Reading a nanobody interface on a DUF3126 domain-containing protein

The most distinctive residue of this binding site is a tyrosine on a β-strand, with an arginine on one side of its chemistry and a scatter of acidic residues on the other. It belongs to a DUF3126 domain-containing protein from Bacteria, and the binder set against it was a nanobody, a single antibody domain that grips mainly through three loops, CDR1 to CDR3.

Target sequence: MAFEKAEIVKIQDYLQKKFGNPGITLRDRKVEDSMEVLINGEFIAVIYKDVDEGETSYDLNMSILDIDVDGE

Starting nanobody sequence: QVQLQESGGGLVQPGGSLRLSCAASGSGFSILDSGWYRQTPGNQRELVATILGNGRKKYADSLKGRFTISRENAENTVYLQMNSLKPEDTAIYYCKYEIWRSGRGLVDYWGQGTQVTVSS

Predicted complex (target, then binder):
Amino acid sequence: MAFEKAEIVKIQDYLQKKFGNPGITLRDRKVEDSMEVLINGEFIAVIYKDVDEGETSYDLNMSILDIDVDGE
Amino acid sequence: QVQLQESGGGLVQPGGSLRLSCAASGSGFSILDSGWYRQTPGNQRELVATILGNGRKKYADSLKGRFTISRENAENTVYLQMNSLKPEDTAIYYCKYEIWRSGRGLVDYWGQGTQVTVSS
Repeated sequence: MAFEKAEIVKIQDYLQKKFGNPGITLRDRKVEDSMEVLINGEFIAVIYKDVDEGETSYDLNMSILDIDVDGE
Repeated sequence: QVQLQESGGGLVQPGGSLRLSCAASGSGFSILDSGWYRQTPGNQRELVATILGNGRKKYADSLKGRFTISRENAENTVYLQMNSLKPEDTAIYYCKYEIWRSGRGLVDYWGQGTQVTVSS
């Protein structure tokens, strides 16, 4: 289920407000049920679109690797 | 680094079953989407089944419930159970992982392919 252009704008606005960060943007990826989430151009997460009986929801999936937490 | 190991292919009679597996090993990554594709000579790879990062499973419509995808998270292994096999299922089967790598973002990894031949 692909993302509509107006839908992308709404999700970006929601995330920017929710996290207080105007640098949050969405970028297309090969799997059309999903998009990349970026902060100031840095990839941080994938957002998936799920449609169930006419109800739409979005899953924000962020992996935090041990090596990144350690700062090295 | 990330390494993929496919297994489980081979020759089987019509109506038979096979279970394909694909293990991802290495460090410094996490797996988002994983799945199986197949390819016959002269054709593009086609989706068989995938498990998305949110756990949702997708199957090619033509398989009609004969194939089941599953994943063992503890071993980073994705499986494809193929039942009621038909000669038209003969193809090279490829596992695909979309993997998050530190400092590199999302990267697609493909297995080398395993031959499945359904023939009497």

Every structure and every outcome below was computed; nothing was measured in a laboratory. Residues are numbered sequentially along each chain.

The tyrosine is Y48 of the target. In the starting model, binder residues D33 (CDR1), L52, G53 and N54 (all CDR2) gathered around it. D33 also formed a salt bridge with target R29, as did E98 in CDR3. Binder R56 and K58 in CDR2 paired with the target acids D50 and D33. On the other side, binder W100 in CDR3 covered a greasy patch around target F43, I44, A45 and M62, while S30 and S102 hydrogen-bonded to target S63 and D68. Each round below tested substitutions on the baseline, the best design so far.

The first round tried K57I/W100I. Binder K57, in CDR2, had no steady contact with the target, whereas W100 lay against F43, I44, A45, M62 and S63. Here's what K57I/W100I did to this binder: it kept predicted affinity about unchanged, so the baseline stayed as it was. I100 touched only F43, and I57 touched nothing steadily. Isoleucine is still hydrophobic, which may be why the smaller contact was tolerated.

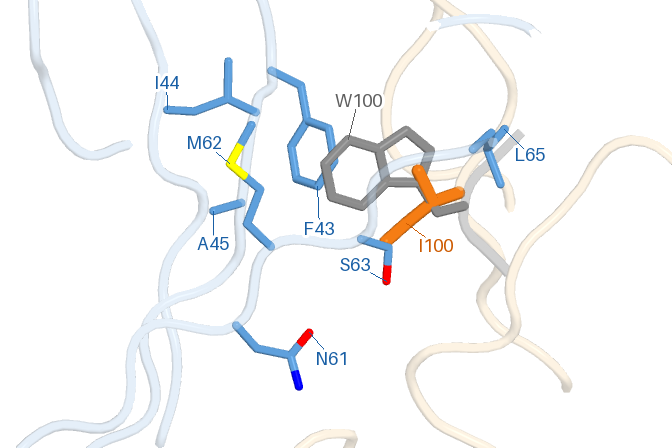
W100I on the binder near target residues F43, I44, A45, N61, M62, S63 and L65, with the old side chain gray, the new one orange and the target's residues blue. These views use one predicted model apiece and draw its polar contacts as dashes; some don't hold up in repeat predictions, and the text doesn't count them.

The next round combined L32N/G53A/R101F. Binder L32, in CDR1, rested on target V46; G53 made a hydrogen bond through its backbone to Y48 and N61; R101, in CDR3, only grazed L65. Introduced into the binder, L32N/G53A/R101F gave a predicted affinity that was improved, and all three substitutions were carried into the baseline. N32 now hydrogen-bonded to Y48 and N61, A53 sat against Y48, and F101 still only grazed L65. A polar asparagine probably suits these polar neighbors better than leucine did, though the three changes were not separated.

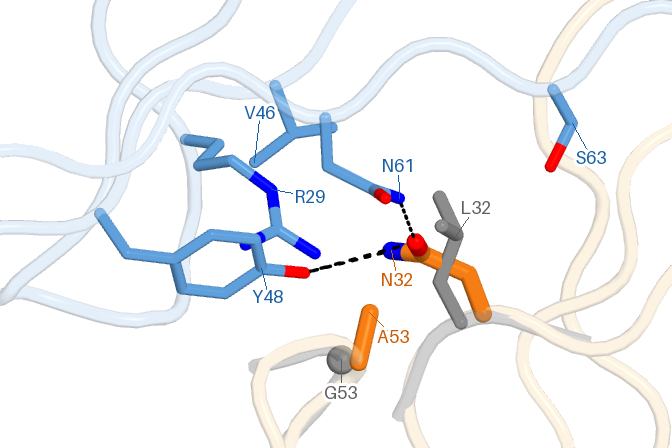
L32N and G53A on the binder near target residues R29, V46, Y48, N61 and S63.

W100S/S102Y followed. In the baseline, binder W100 covered F43, I44, A45 and S63, and S102, also in CDR3, hydrogen-bonded to target D68. Scoring of W100S/S102Y against the target placed it below the baseline in predicted affinity, and it was dropped. The model did not settle on a reliable binding arrangement, so no new contacts can be read. Serine is small and polar, so it likely offered little to the hydrophobic patch that tryptophan had covered.

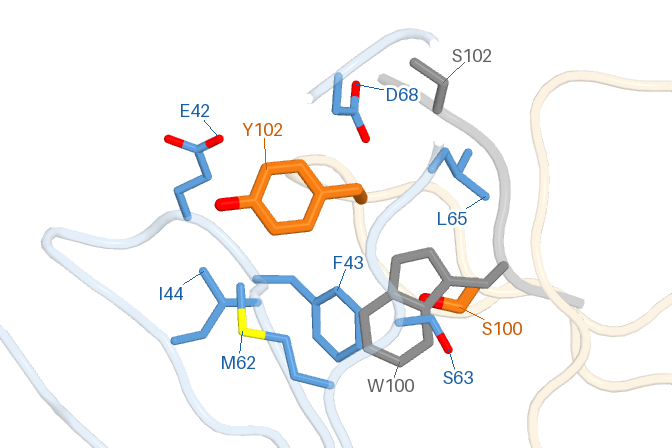
W100S and S102Y on the binder near target residues E42, F43, I44, M62, S63, L65 and D68.

S102Y then returned with a different partner, as A53M/S102Y. Binder A53 lay against target Y48, and S102 held its hydrogen bond to D68. Our calculations indicated that A53M/S102Y strongly disfavored complex formation with the target, and the baseline stood. Again no trustworthy arrangement emerged. Both new side chains are much larger than the old ones, so crowding is a plausible cause, but neither can be blamed alone.

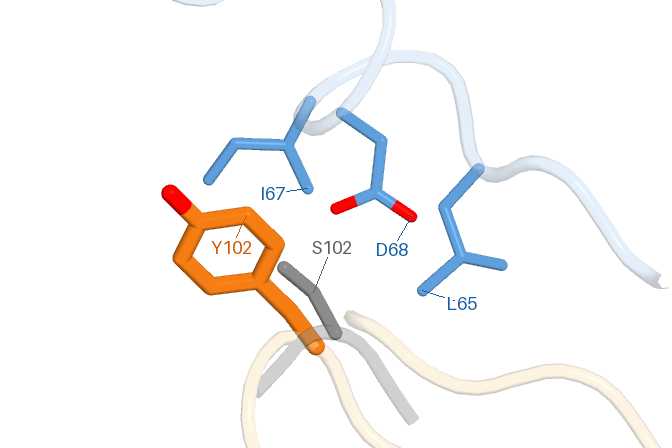
S102Y on the binder near target residues L65, I67 and D68.

The following round tested D33N/N54M. Binder D33 formed a salt bridge with target R29 and also met Y48, by hydrogen bond and by direct packing. N54 touched Y48 and D59 and hydrogen-bonded to D59. What the D33N/N54M variant did to predicted binding, relative to the baseline, was reduce it by a large margin; it was discarded. The model gave no dependable placement. Asparagine lacks the negative charge that had paired with R29, a likely part of the loss.

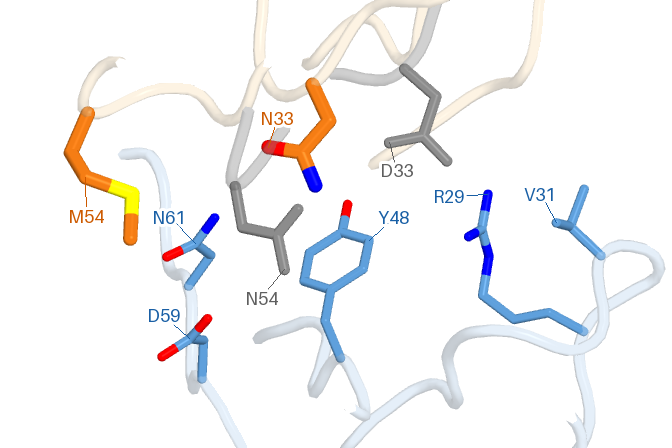
D33N and N54M on the binder near target residues R29, V31, Y48, D59 and N61.

Next came N54Y/S102L/L106I. Binder N54 met Y48 and D59, S102 hydrogen-bonded to D68, and L106, in CDR3, leaned on target F43. Here's what N54Y/S102L/L106I did to this binder: it lowered predicted affinity sharply, and the baseline was kept. No contacts could be assigned with confidence. The leucine side chain cannot form the hydrogen bond that serine made to D68, which may have contributed, but three changes at once leave the cause open.

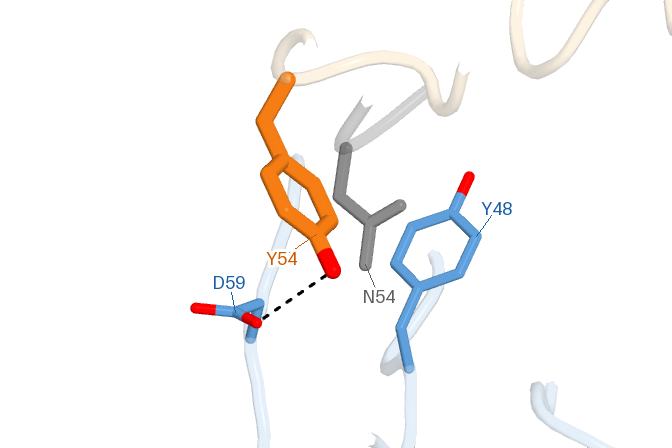
N54Y on the binder near target residues Y48 and D59.

The next set was S30A/N32T/L106M. Binder S30, in CDR1, hydrogen-bonded to target S63; N32 did the same with Y48 and N61; L106 rested on F43. Introduced into the binder, S30A/N32T/L106M gave a predicted affinity that was compromised, so none of it was kept. M106 still lay on F43, but A30 and T32 made only loose contacts, and both of their hydrogen bonds were gone. A53 gained a backbone hydrogen bond to Y48, while D33, N54 and W100 each gave up some packing. The lost polar contacts in CDR1 are the likeliest explanation.

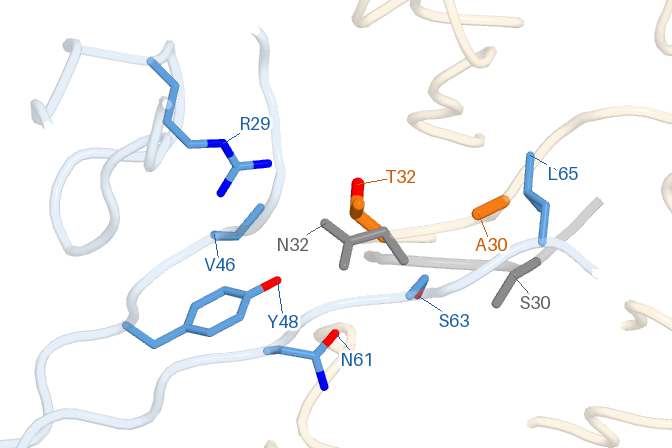
N32T and S30A on the binder near target residues R29, V46, Y48, N61, S63 and L65.

S30L/N54R/L106M revisited three of these positions. In the baseline, S30 was bonded to S63, N54 to D59, and L106 was set against F43. Scoring of S30L/N54R/L106M against the target placed it far below the baseline in predicted affinity, and it was rejected. The binding arrangement could not be modelled reliably. Leucine cannot replace the S30 hydrogen bond, which may have hurt; arginine's positive charge near the acidic D59 might have been expected to help, so charge alone does not account for the result.

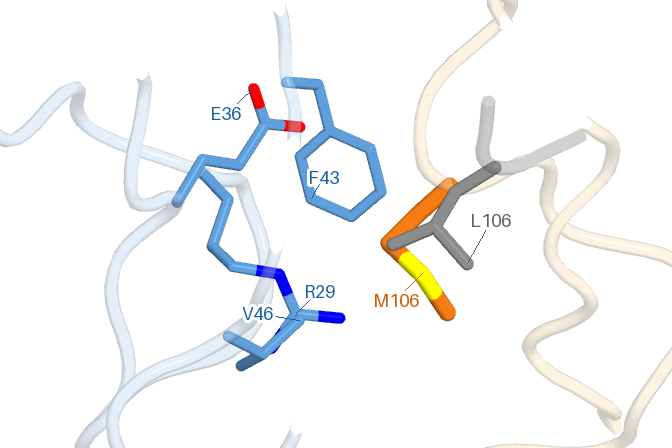
L106M on the binder near target residues R29, E36, F43 and V46.

S30N/F101Y was gentler on paper. Binder S30 hydrogen-bonded to S63, and F101 only brushed L65. Our calculations indicated that S30N/F101Y was roughly neutral toward complex formation with the target, and the baseline was left alone. N30 kept the hydrogen bond to S63 and also touched L65; Y101 still only brushed L65. Asparagine, like serine, is polar, which probably explains why this position tolerated it.

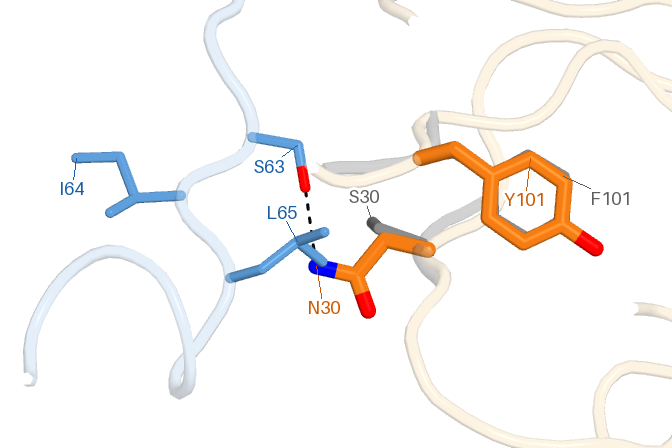
S30N and F101Y on the binder near target residues S63, I64 and L65.

The next round paired R56K/F101L. Binder R56 now formed a salt bridge with target D33 and a hydrogen bond to the backbone of K49, while F101 had its light contact with L65. What the R56K/F101L variant did to predicted binding, relative to the baseline, was improve it, and both substitutions were carried forward. K56 kept the salt bridge with D33 but not the bond to K49, and L101 made the same light contact with L65. Lysine preserves the positive charge, but the contacts do not show why the pair ranked higher.

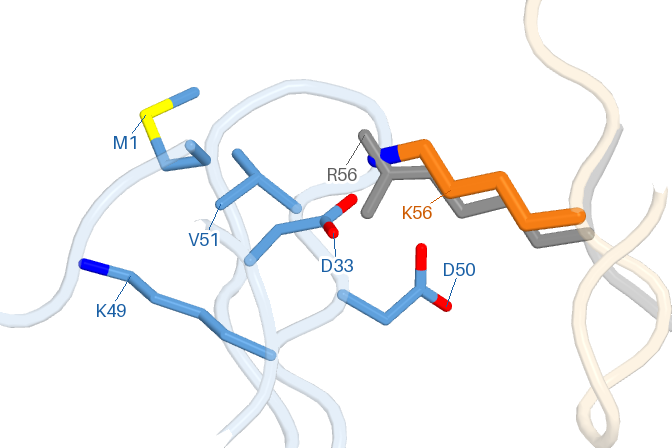
R56K on the binder near target residues M1, D33, K49, D50 and V51.

K56S/S102P came after that. Binder K56 was paired with target D33, and S102 was hydrogen-bonded to D68. Here's what K56S/S102P did to this binder: it lowered predicted affinity sharply, and the baseline remained. S56 reached nothing steadily. P102 settled against L65 and I67, and the backbone of neighboring G103 bonded to D68, but N54 lost its packing against D59. An uncharged serine cannot form a salt bridge with D33, which is a likely part of the drop.

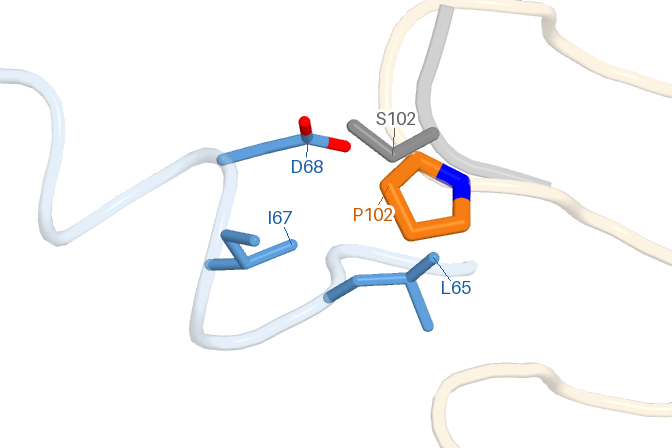
S102P on the binder near target residues L65, I67 and D68.

K56Y/K58R/D108I altered three charged positions. Binder K56 and K58, both in CDR2, formed salt bridges with target D33, and D108, in CDR3, formed one with target K30. Introduced into the binder, K56Y/K58R/D108I gave a predicted affinity that was badly compromised, so the baseline was retained. No reliable arrangement was found. Tyrosine and isoleucine each removed a charge that had faced its opposite, a probable cause; arginine kept its charge, so its share is unclear.

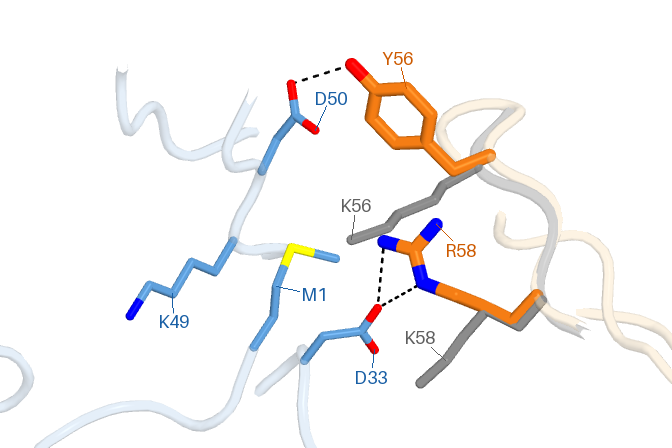
K58R and K56Y on the binder near target residues M1, D33, K49 and D50.

The next combination was L52Y/R104L/V107E. Binder L52, in CDR2, lay against target V31 and Y48; R104 and V107, in CDR3, had no steady contacts. Scoring of L52Y/R104L/V107E against the target placed it about level with the baseline in predicted affinity, which therefore stood. Y52 covered V31, D33 and Y48 and hydrogen-bonded to D33, but K58 lost its salt bridge with that same D33. The gain and loss may have offset each other. L104 and E107 still touched nothing steadily.

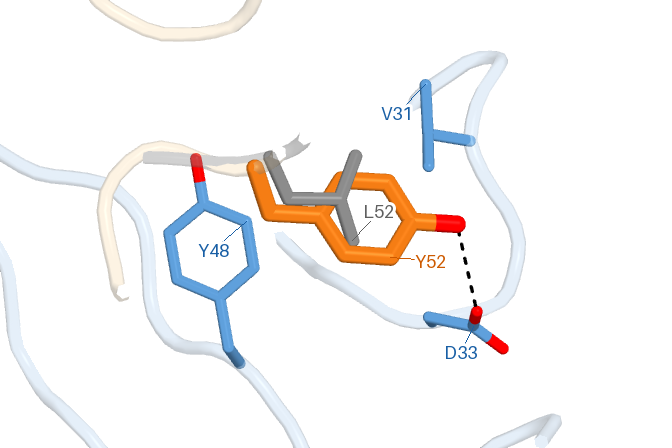
L52Y on the binder near target residues V31, D33 and Y48.

R104L was tried again, now as R104L/G105E. Binder R104 had no steady contact, and G105 beside it only skimmed target F43. Our calculations indicated that R104L/G105E favored complex formation with the target, and both substitutions joined the baseline. This time L104 lay against I44 and M62, and G103 gained a backbone hydrogen bond to D68; E105 made no steady contact, and W100 lost a hydrogen bond to S63. Hydrophobic leucine suits the greasy I44 and M62, a reasonable though unisolated explanation.

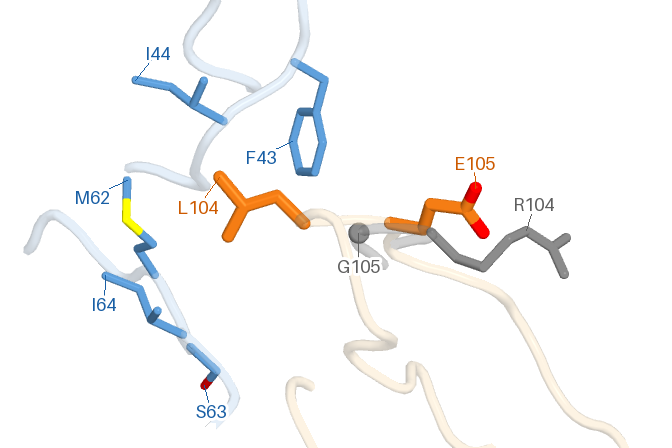
R104L and G105E on the binder near target residues F43, I44, M62, S63 and I64, with the old binder laid onto the new pose.

L52Y also returned, in F29Y/L52Y/K57I. Binder F29, in CDR1, only grazed L65; L52 rested on V31 and Y48; K57 was free of steady contact. What the F29Y/L52Y/K57I variant did to predicted binding, relative to the baseline, was improve it, and all three were carried forward. Y52 packed against V31, D33 and Y48, with hydrogen bonds to D33 and to the backbone of E32. K58 moved its salt bridge from D33 to E32, and K56 packed against D50. Y29 and I57 added no firm contact. Tyrosine combines an aromatic ring with a polar hydroxyl, which probably suits this mixed surface.

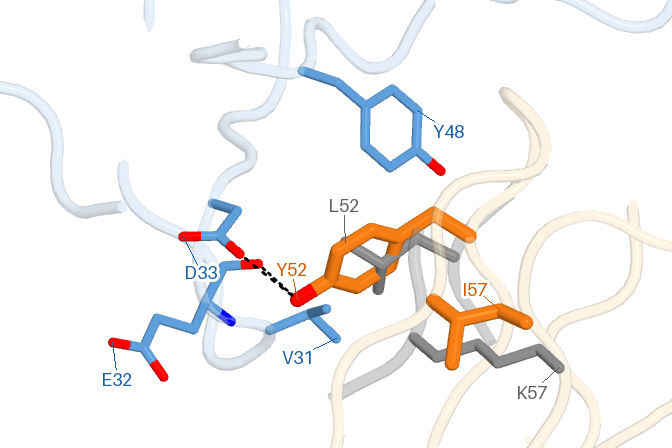
L52Y and K57I on the binder near target residues V31, E32, D33 and Y48.

N32L/L104H was next. Binder N32 hydrogen-bonded to Y48 and N61, and L104 was nestled against I44, M62 and I64. Here's what N32L/L104H did to this binder: it lowered predicted affinity by a large margin, and the baseline was unchanged. L32 turned to V46, while H104 made only loose contacts around the patch. W100 gained contacts with I44 and S63, but D33 lost packing on Y48 and Y52 lost its bond to E32. Swapping polar for greasy at one position and the reverse at the other likely mismatched both.

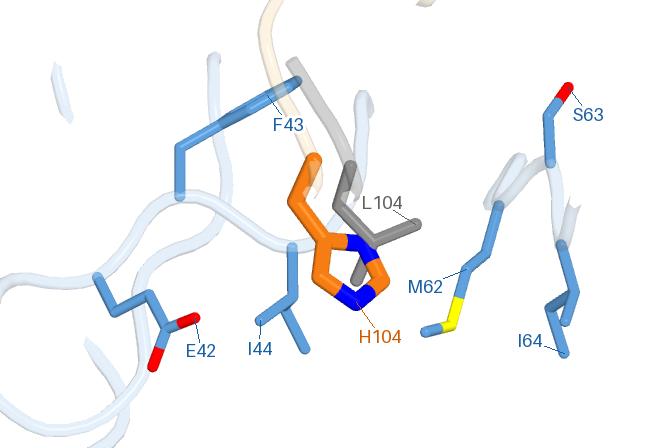
L104H on the binder near target residues E42, F43, I44, M62, S63 and I64.

The following round brought D33I/G103R. Binder D33 was joined to target R29 by a salt bridge and to Y48 by a hydrogen bond, and the backbone of G103 bonded to D68. Introduced into the binder, D33I/G103R gave a predicted affinity that was severely compromised, and it was not kept. The modelled placement was too uncertain to interpret. Isoleucine has no charge to offer R29, a likely contributor, but the effect of G103R cannot be separated.

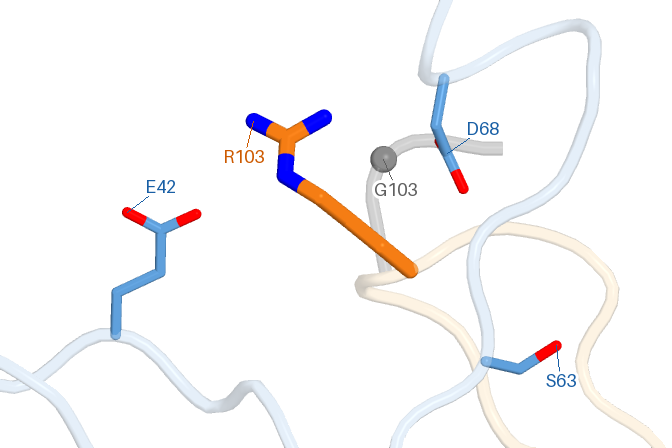
G103R on the binder near target residues E42, S63 and D68.

Y52R/S102P was the last combination tried. Binder Y52 covered V31, D33 and Y48 and hydrogen-bonded to D33 and the E32 backbone; S102 bonded to D68. Scoring of Y52R/S102P against the target placed it below the baseline in predicted affinity, so the baseline held. R52 formed salt bridges with D50 and D59 and still touched Y48, and P102 lay on L65 and I67. However, A53 and N54 lost their packing on Y48, and N54 also left D59. The new charge pairs apparently did not make up for those losses.

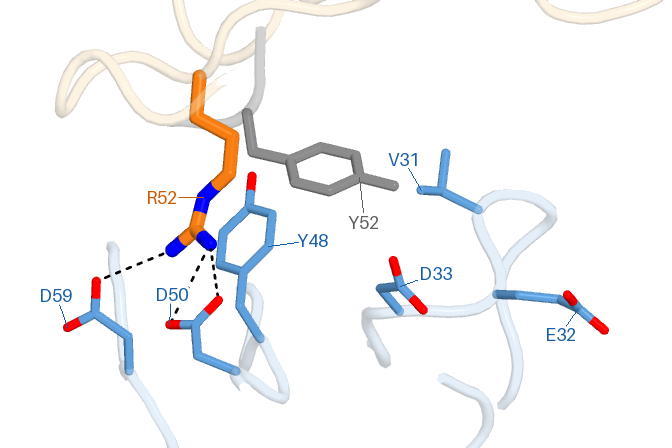
Y52R on the binder near target residues V31, E32, D33, Y48, D50 and D59.

The overall best was therefore the design that took in F29Y/L52Y/K57I, on top of the substitutions carried forward earlier. It was predicted to bind far better than the starting nanobody, and its modelled interface was confident.

Final nanobody sequence: QVQLQESGGGLVQPGGSLRLSCAASGSGYSINDSGWYRQTPGNQRELVATIYANGKIKYADSLKGRFTISRENAENTVYLQMNSLKPEDTAIYYCKYEIWLSGLELVDYWGQGTQVTVSS

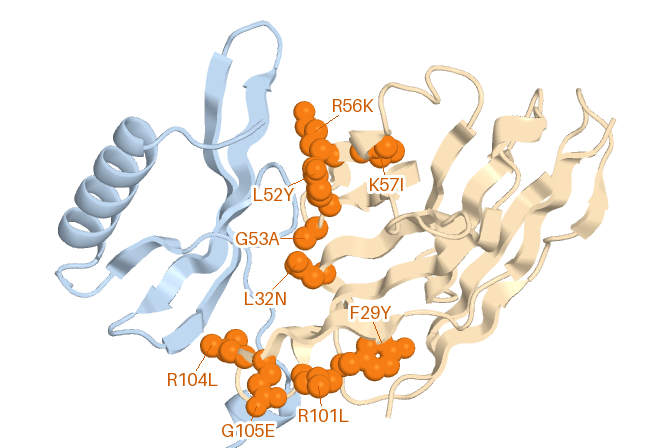
The whole final complex, with the target pale blue, the binder pale orange and the side chains that differ from the start shown as orange spheres.

What does this target want from a binder? Around Y48, the predictions favor aspartate at binder position 33, facing R29; asparagine at 32 and 54; a small alanine at 53; and tyrosine at 52. Every replacement tried for D33 or N54 ranked far lower, though always alongside other changes. Facing the acids D33, E32 and D50, they favor lysines at 56 and 58; losing the charge at 56 coincided with large drops, while K58 was tested only once, in a group.

On the greasy patch, they favor a large hydrophobic side chain at 100, where isoleucine was tolerated but serine came with a loss, and leucine at 104 and 106. The evidence at 106 is weak, since methionine kept the contact with F43 and its partners may explain the losses. At the edge, small polar residues fit best: serine or asparagine at 30, and serine at 102, where tyrosine, leucine and proline appeared only in variants that ranked lower.

The things to avoid, as the predictions have it, are removing charges that face R29 or the acids, putting greasy side chains where hydrogen bonds are made, and putting polar ones against I44 and M62. New contacts also need weighing against those they displace. Because most substitutions arrived in groups, these are leads to test one at a time, and real binding remains unknown.